# Reading the interface of a minibinder for a Cro-like protein

Target, a Cro-like protein or one domain of it: MLREHIKSSGESQTVWADRLGIARSYLSDLLNGNKVPSLDLAVRIQRATKGAVPADSWIALPEQPAPASEAPEEDAA

Starting minibinder, 79 residues: SNDAKYAFDKARRVKEENPGFKFEDAPPILRRWLPKARRNYKRDLKNGGHPSEETAELIFVAVEIAIKYVKRWRELKAQ

Here is the predicted structure of the unmutated complex.
Amino acid sequence: MLREHIKSSGESQTVWADRLGIARSYLSDLLNGNKVPSLDLAVRIQRATKGAVPADSWIALPEQPAPASEAPEEDAA
Amino acid sequence: SNDAKYAFDKARRVKEENPGFKFEDAPPILRRWLPKARRNYKRDLKNGGHPSEETAELIFVAVEIAIKYVKRWRELKAQ
Repeated sequence: MLREHIKSSGESQTVWADRLGIARSYLSDLLNGNKVPSLDLAVRIQRATKGAVPADSWIALPEQPAPASEAPEEDAA
Repeated sequence: SNDAKYAFDKARRVKEENPGFKFEDAPPILRRWLPKARRNYKRDLKNGGHPSEETAELIFVAVEIAIKYVKRWRELKAQ
């Protein structure tokens, strides 16, 4: 969501990092999924994107597990 | 202050209704966000006697997300 928002804005990641008050490398880590934001930063991102990137977008809600608890069983030959 | 207390009370009721949900079951990001919100709340009460608008927003966001997570977790456990 944030990566797509930045691309559609037409502004560089450097501009967005400065706007958010974070290092450019930290923003890159957020966009690559290597890091998750603090609560303060998540709220700042939500405000800076006018709600397009809501704070709850950083939480991986439990979904139907793609591998079910029993799914990784190898087939019986 | 009312909004912050209301949010915390709502979270408490959801936790009581879901006694199998433990703090360890929360995703790492919520285990960071919820204590941060509580610390900011306590700091603002100490400094100004009530939470700032910024702190109230942080609490509201963190609590609503936590409630959403617990409800989804409960749905998966019910399968």

The target site combined nonpolar residues (V36, L39, V43, I59) with charged ones (D40, R47, D56) and continued along a loop through L61 and P62. The binder met it with helices 2 and 3.

All structures and binding effects described here came from computation rather than experiment. Each candidate was compared with the parent, meaning the best design up to that point.

## 1. I29L

I29L, in binder helix 2, was computed to be neutral. Leucine covered target V36, W58 and I59 just as isoleucine had, suggesting that this greasy patch accepted either branching pattern. The parent was kept.

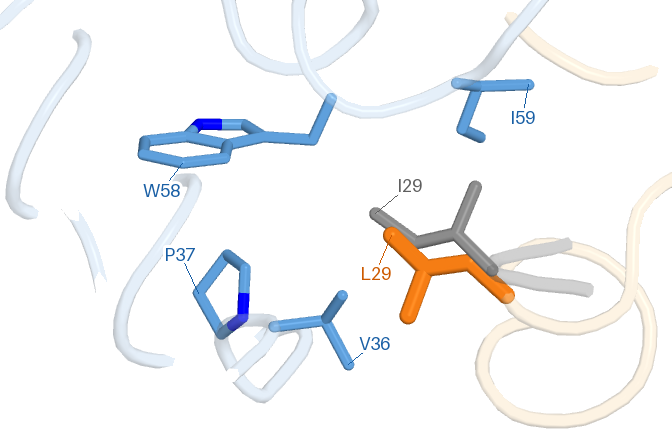
I29L beside target V36, W58 and I59, with the old side chain gray, the new one orange and target residues blue. Throughout, dashed lines are the polar contacts of just the one model drawn; the text follows the consensus of the predictions, so the two can differ.

## 2. A62L, K68Y and R72F

Together, A62L, K68Y and R72F were predicted to impair binding severely. In the parent's helix 3, A62 touched target L39, K68 formed a salt bridge with target D56, and R72 hydrogen-bonded to the backbone of target P62. The candidate could not be placed reliably, so crowding and lost polar bonds were only possible explanations.

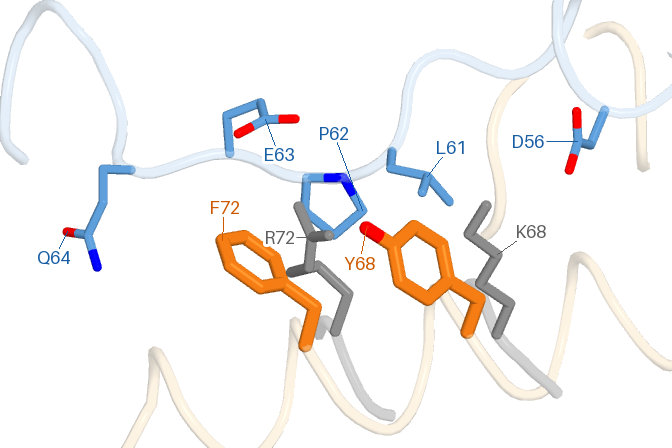
K68Y and R72F overlaid on the parent's pose, near target D56, L61 and P62.

## 3. R32S, W33M and L76W

The candidate carrying R32S, W33M and L76W greatly underperformed in silico. Binder W33 had lain against target L39, I59 and their neighbors while hydrogen-bonding to the backbone of target P37, a bond methionine's side chain cannot donate. Binder R32 had grazed target V36 and P37, and L76 had covered target P62 through Q64. No dependable pose emerged, and no single substitution could be blamed.

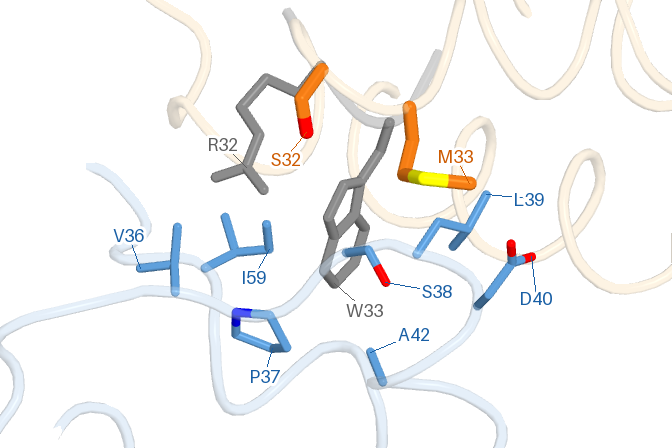
W33M and R32S overlaid on the parent's pose, near target V36, P37, L39 and I59.

## 4. I65T

I65T, in helix 3, was predicted to improve binding. The smaller, more polar threonine kept contact with target D56 and I59 but left target A55. The pose shifted: binder V61 reached target L39, while binder W33 parted from target W58. Less bulk may have let the helix settle better. This candidate became the parent.

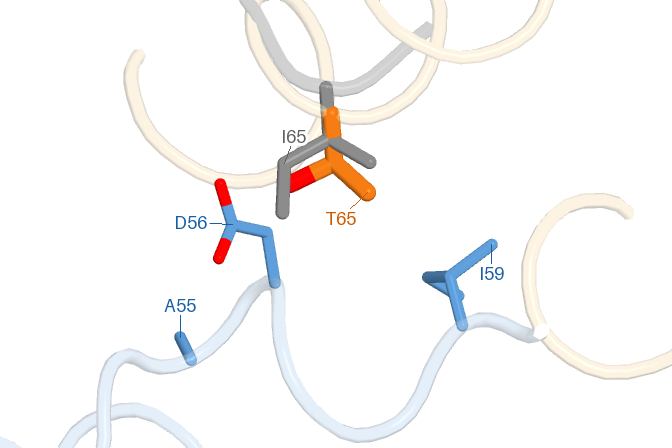
I65T beside target A55, D56 and I59.

## 5. A37W

A37W, in helix 2, was computed to be strongly unfavorable. Alanine had brushed target L39, whereas the much larger tryptophan found no lasting partner. So small a contact change did not explain the size of the loss.

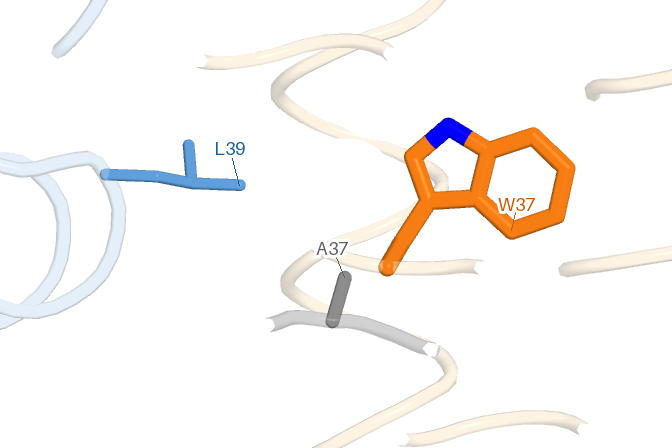
A37W beside target L39.

## 6. N40H

Predicted binding was essentially unchanged by N40H. This helix 2 position went from no regular contact to a glancing one with target D40, apparently too marginal to matter.

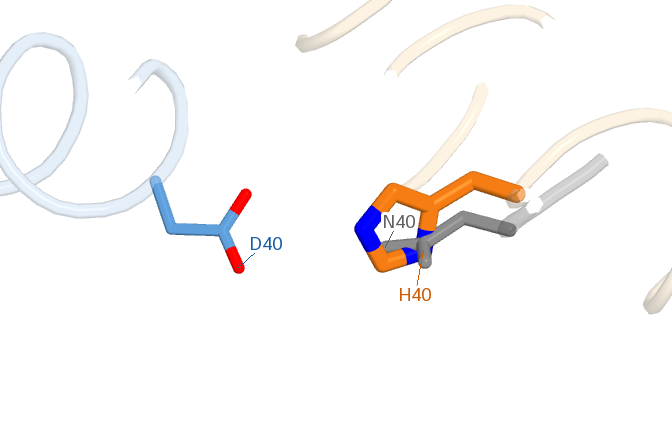
N40H near target D40.

## 7. V70I

V70I matched the parent in silico and was not retained. Neither side chain engaged the target from this helix 3 position, and small packing gains elsewhere brought no net benefit.

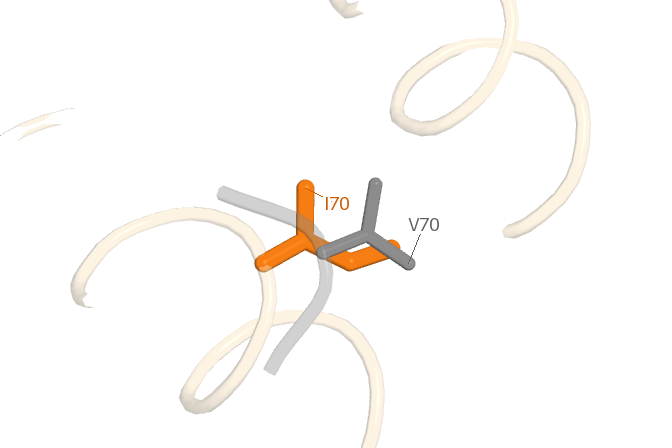
V70I, with no target residue close enough to draw.

## 8. L58V

A large impairment of binding was predicted for L58V. From helix 3, leucine had reached target L39, D40 and V43; the shorter valine missed D40. Binder W33 also lost its hydrogen bond to target P37, although binder N40 gained one to target D40. Leucine's length probably helped seat the surrounding interface.

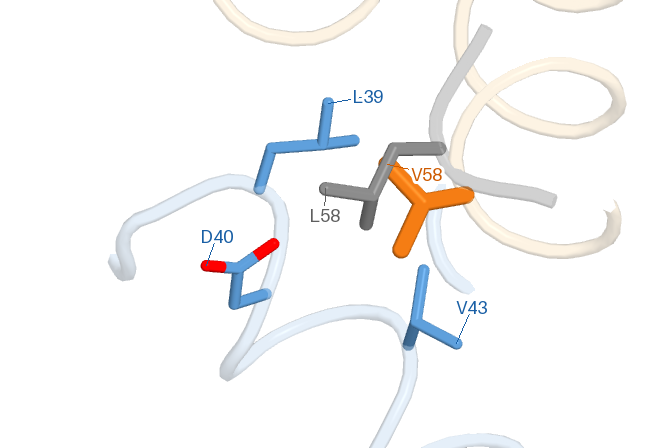
L58V beside target L39, D40 and V43.

## 9. W73F

W73F, in helix 3, underperformed in silico. Both aromatic side chains only skimmed target P62, so the contacts offered no explanation.

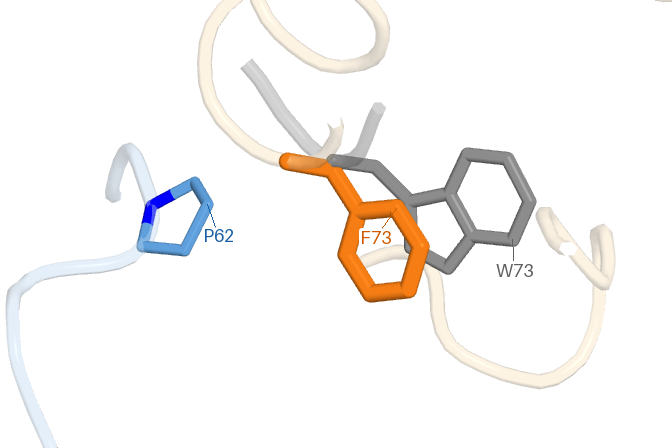
W73F near target P62.

## 10. R32N, A37W and E57V

The combination of R32N, A37W and E57V was computed to be highly unfavorable. Uncharged V57 lost the salt bridge to target R47 and most contact with target V43, while binder N32 lost a faint touch on target V36 and P37. Binder W37 now rested on target L39, but it had fared badly alone, so the missing bridge was not necessarily the cause.

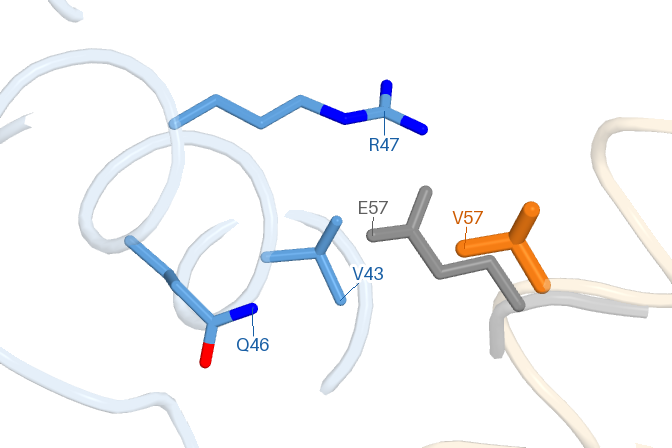
E57V beside target V43, Q46 and R47.

## 11. K15L, I29L and L76A

K15L, I29L and L76A together left predicted binding about level. Binder L29 added target W58 to its contacts, and binder P27 reached target I59, but A76 gave up target P62 through Q64. Position 15, in helix 1, stayed out of the interface. Gains and losses may have canceled.

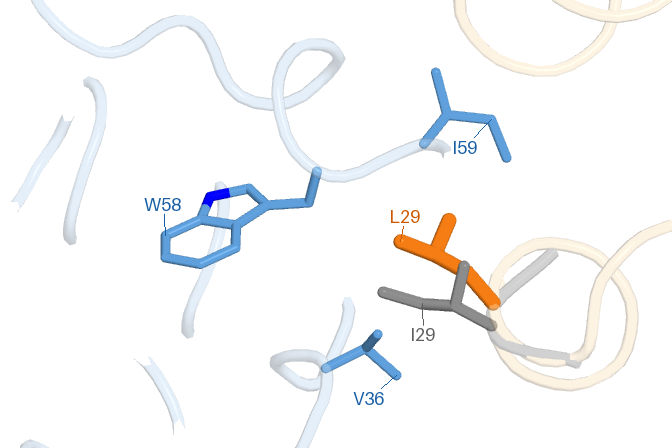
I29L near target V36, W58 and I59, with the parent overlaid on the new pose.

## 12. I29L, G48A and L76A

With I29L, G48A and L76A, the candidate outperformed the parent in silico. Binder L29 and P27 made the same gains as in candidate 11, and A76 stayed in light contact with target P62 and E63.

The two candidates differed only at binder positions 15 and 48, neither of which engaged the target. Alanine favors helices more than glycine does, so G48A may have steadied helix 2, though omitting K15L could also have mattered. All three substitutions were carried forward.

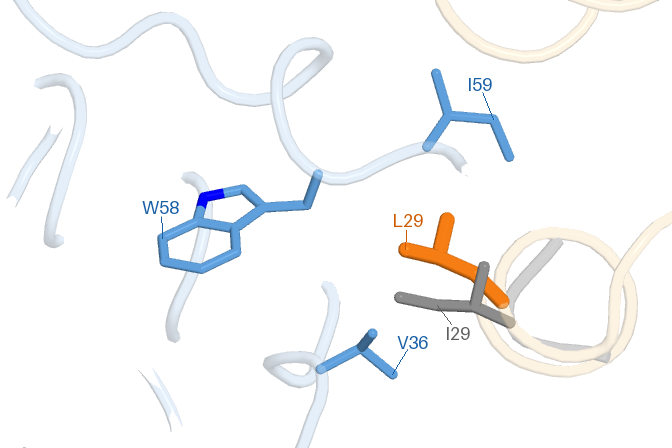
I29L beside target V36, W58 and I59, with the parent superimposed on the new pose.

## 13. V14A, L29I and K71E

V14A, L29I and K71E were jointly predicted to impair binding sharply. Binder I29 kept leucine's partners and added target P37, while positions 14 and 71 remained outside the interface. Since isoleucine and leucine had tied in candidate 1, an effect of the other substitutions on folding or charge seemed plausible, but the contacts could not show it.

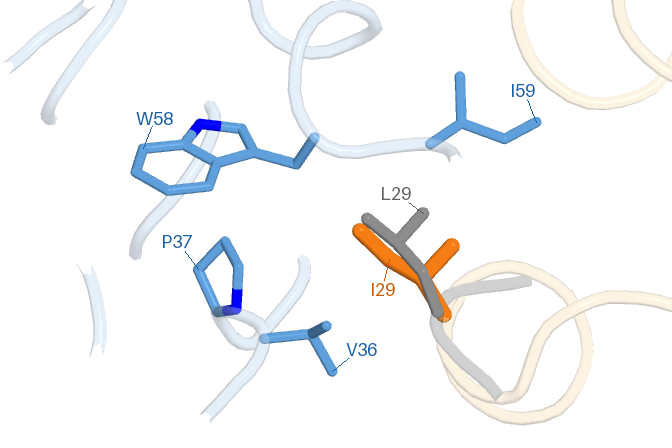
L29I near target V36, P37, W58 and I59, with the parent overlaid on the new pose.

## 14. L29I, E54N and A76L

The set L29I, E54N and A76L was computed to be unfavorable. Binder I29 added target P37, N54 grazed target D40 and R47, and L76 lay against target P62 and E63. However, binder P27 lost target I59. The cause was unresolved, but added contacts evidently did not guarantee a better prediction.

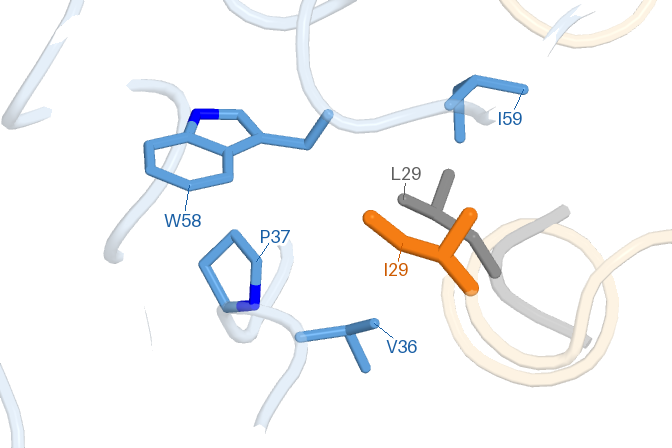
L29I beside target V36, P37, W58 and I59.

## 15. K36R

K36R, in helix 2, underperformed by a wide margin in silico. Arginine preserved the salt bridge to target D40 and also touched target L39, while binder W33 replaced L30 against target I59. The bulkier charged group may have disturbed the helix's seating, although these changes hardly accounted for so large an effect.

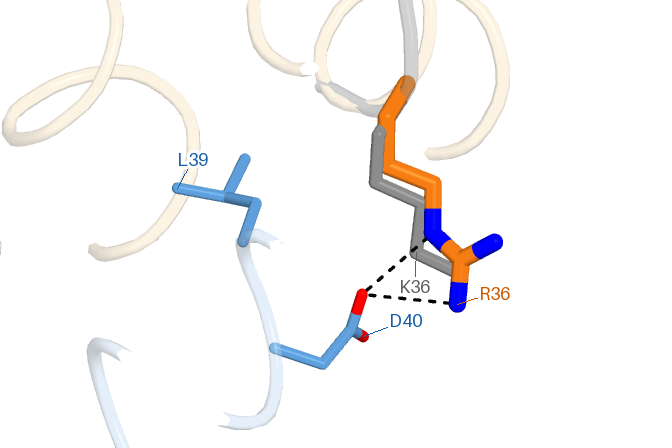
K36R near target L39 and D40, with the parent overlaid on the new pose.

## 16. V61F, T65R and K68V

Binding was predicted to be greatly impaired by V61F, T65R and K68V. In the parent, V61 fitted against target L39, V43 and A55, T65 met target D56 and I59, and K68 paired with target D56. Enlarging two close-fitting residues and removing that salt bridge could have dislodged helix 3, but the candidate's pose was too uncertain to tell.

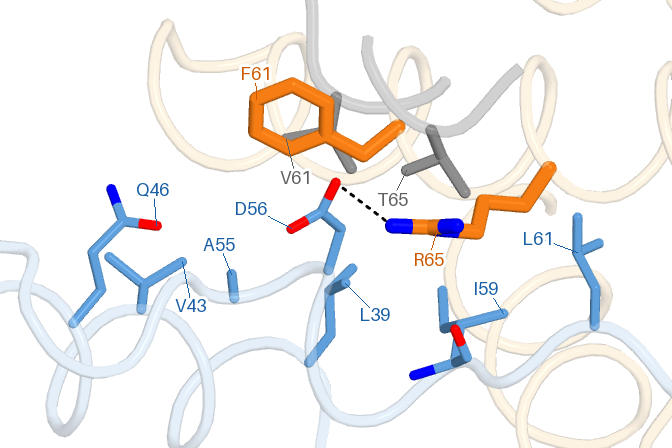
V61F and T65R near target L39, V43, A55, D56 and I59.

## 17. E54N, R72A and A76F

E54N, R72A and A76F, all in helix 3, were computed to be favorable together. Binder F76 settled against target P62 and E63, which alanine had only brushed; aromatic rings often sit well on proline. Binder A72 kept target L61 but released target P62, N54 lightly met target D40 and R47, and K68 gained a hydrogen bond to the backbone of target D56. No substitution's share was isolated, and all three entered the parent.

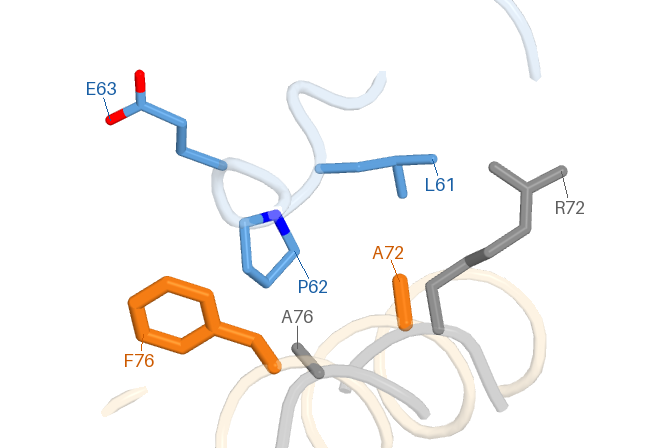
R72A and A76F beside target L61, P62 and E63.

## 18. D3P

D3P was predicted to impair binding. Neither residue engaged the target, so direct contacts gave no reason. Proline might have altered the start of helix 1, or the lost charge might have mattered.

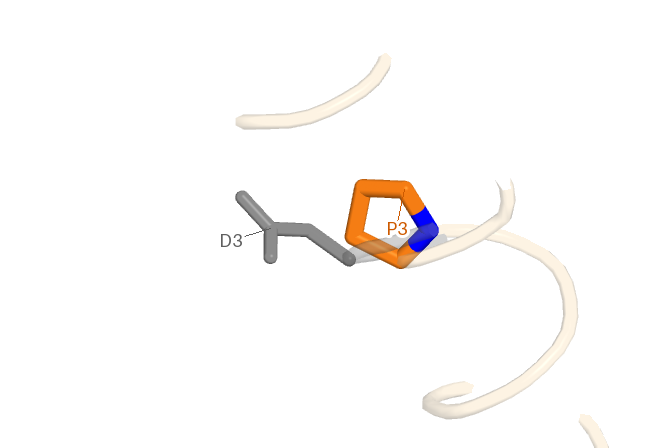
D3P, with the parent overlaid on the new pose and no target residue close enough to draw.

## 19. Y69M

Y69M, in helix 3, was computed to be very unfavorable. Tyrosine had spanned target I59 through P62, whereas methionine missed P62. Binder K68 also lost its hydrogen bond to the backbone of target D56, and binder L30 and K36 lost packing contacts. A broad, rigid ring probably supported this target loop better than a flexible chain.

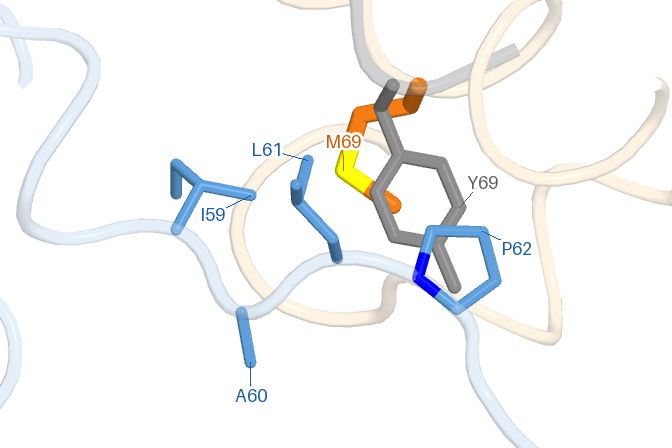
Y69M near target I59 through P62, with the parent overlaid on the new pose.

## What this target wants from a binder

The best design was candidate 17, which far outperformed the starting binder in silico and differed from it by I29L, G48A, E54N, I65T, R72A and L76F.

Final sequence: SNDAKYAFDKARRVKEENPGFKFEDAPPLLRRWLPKARRNYKRDLKNAGHPSENTAELIFVAVETAIKYVKAWREFKAQ

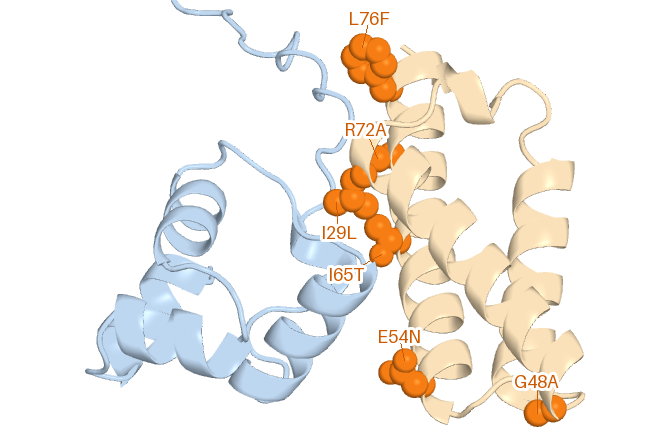
The final complex, with the target pale blue, the binder pale orange and substituted side chains as orange spheres.

The predictions favored a nonpolar center. Binder L29 and L30 covered target I59, while W33, L58, V61 and A62 surrounded target L39, with W33 also hydrogen-bonding to the target backbone. Around this center, binder K36, E57 and K68 complemented the charges of target D40, R47 and D56, respectively. Compact threonine was preferred at binder position 65, and the target loop around P62 was best served by aromatic Y69, with F76 favored as part of a combination.

The predictions argued against shortening binder L58, replacing Y69 with methionine, placing tryptophan at 37 or proline at 3, and even the conservative K36R and W73F. Combinations that removed W33 or a salt bridge, or enlarged binder positions 61, 62 or 65, were also strongly disfavored, although their individual costs remained unknown.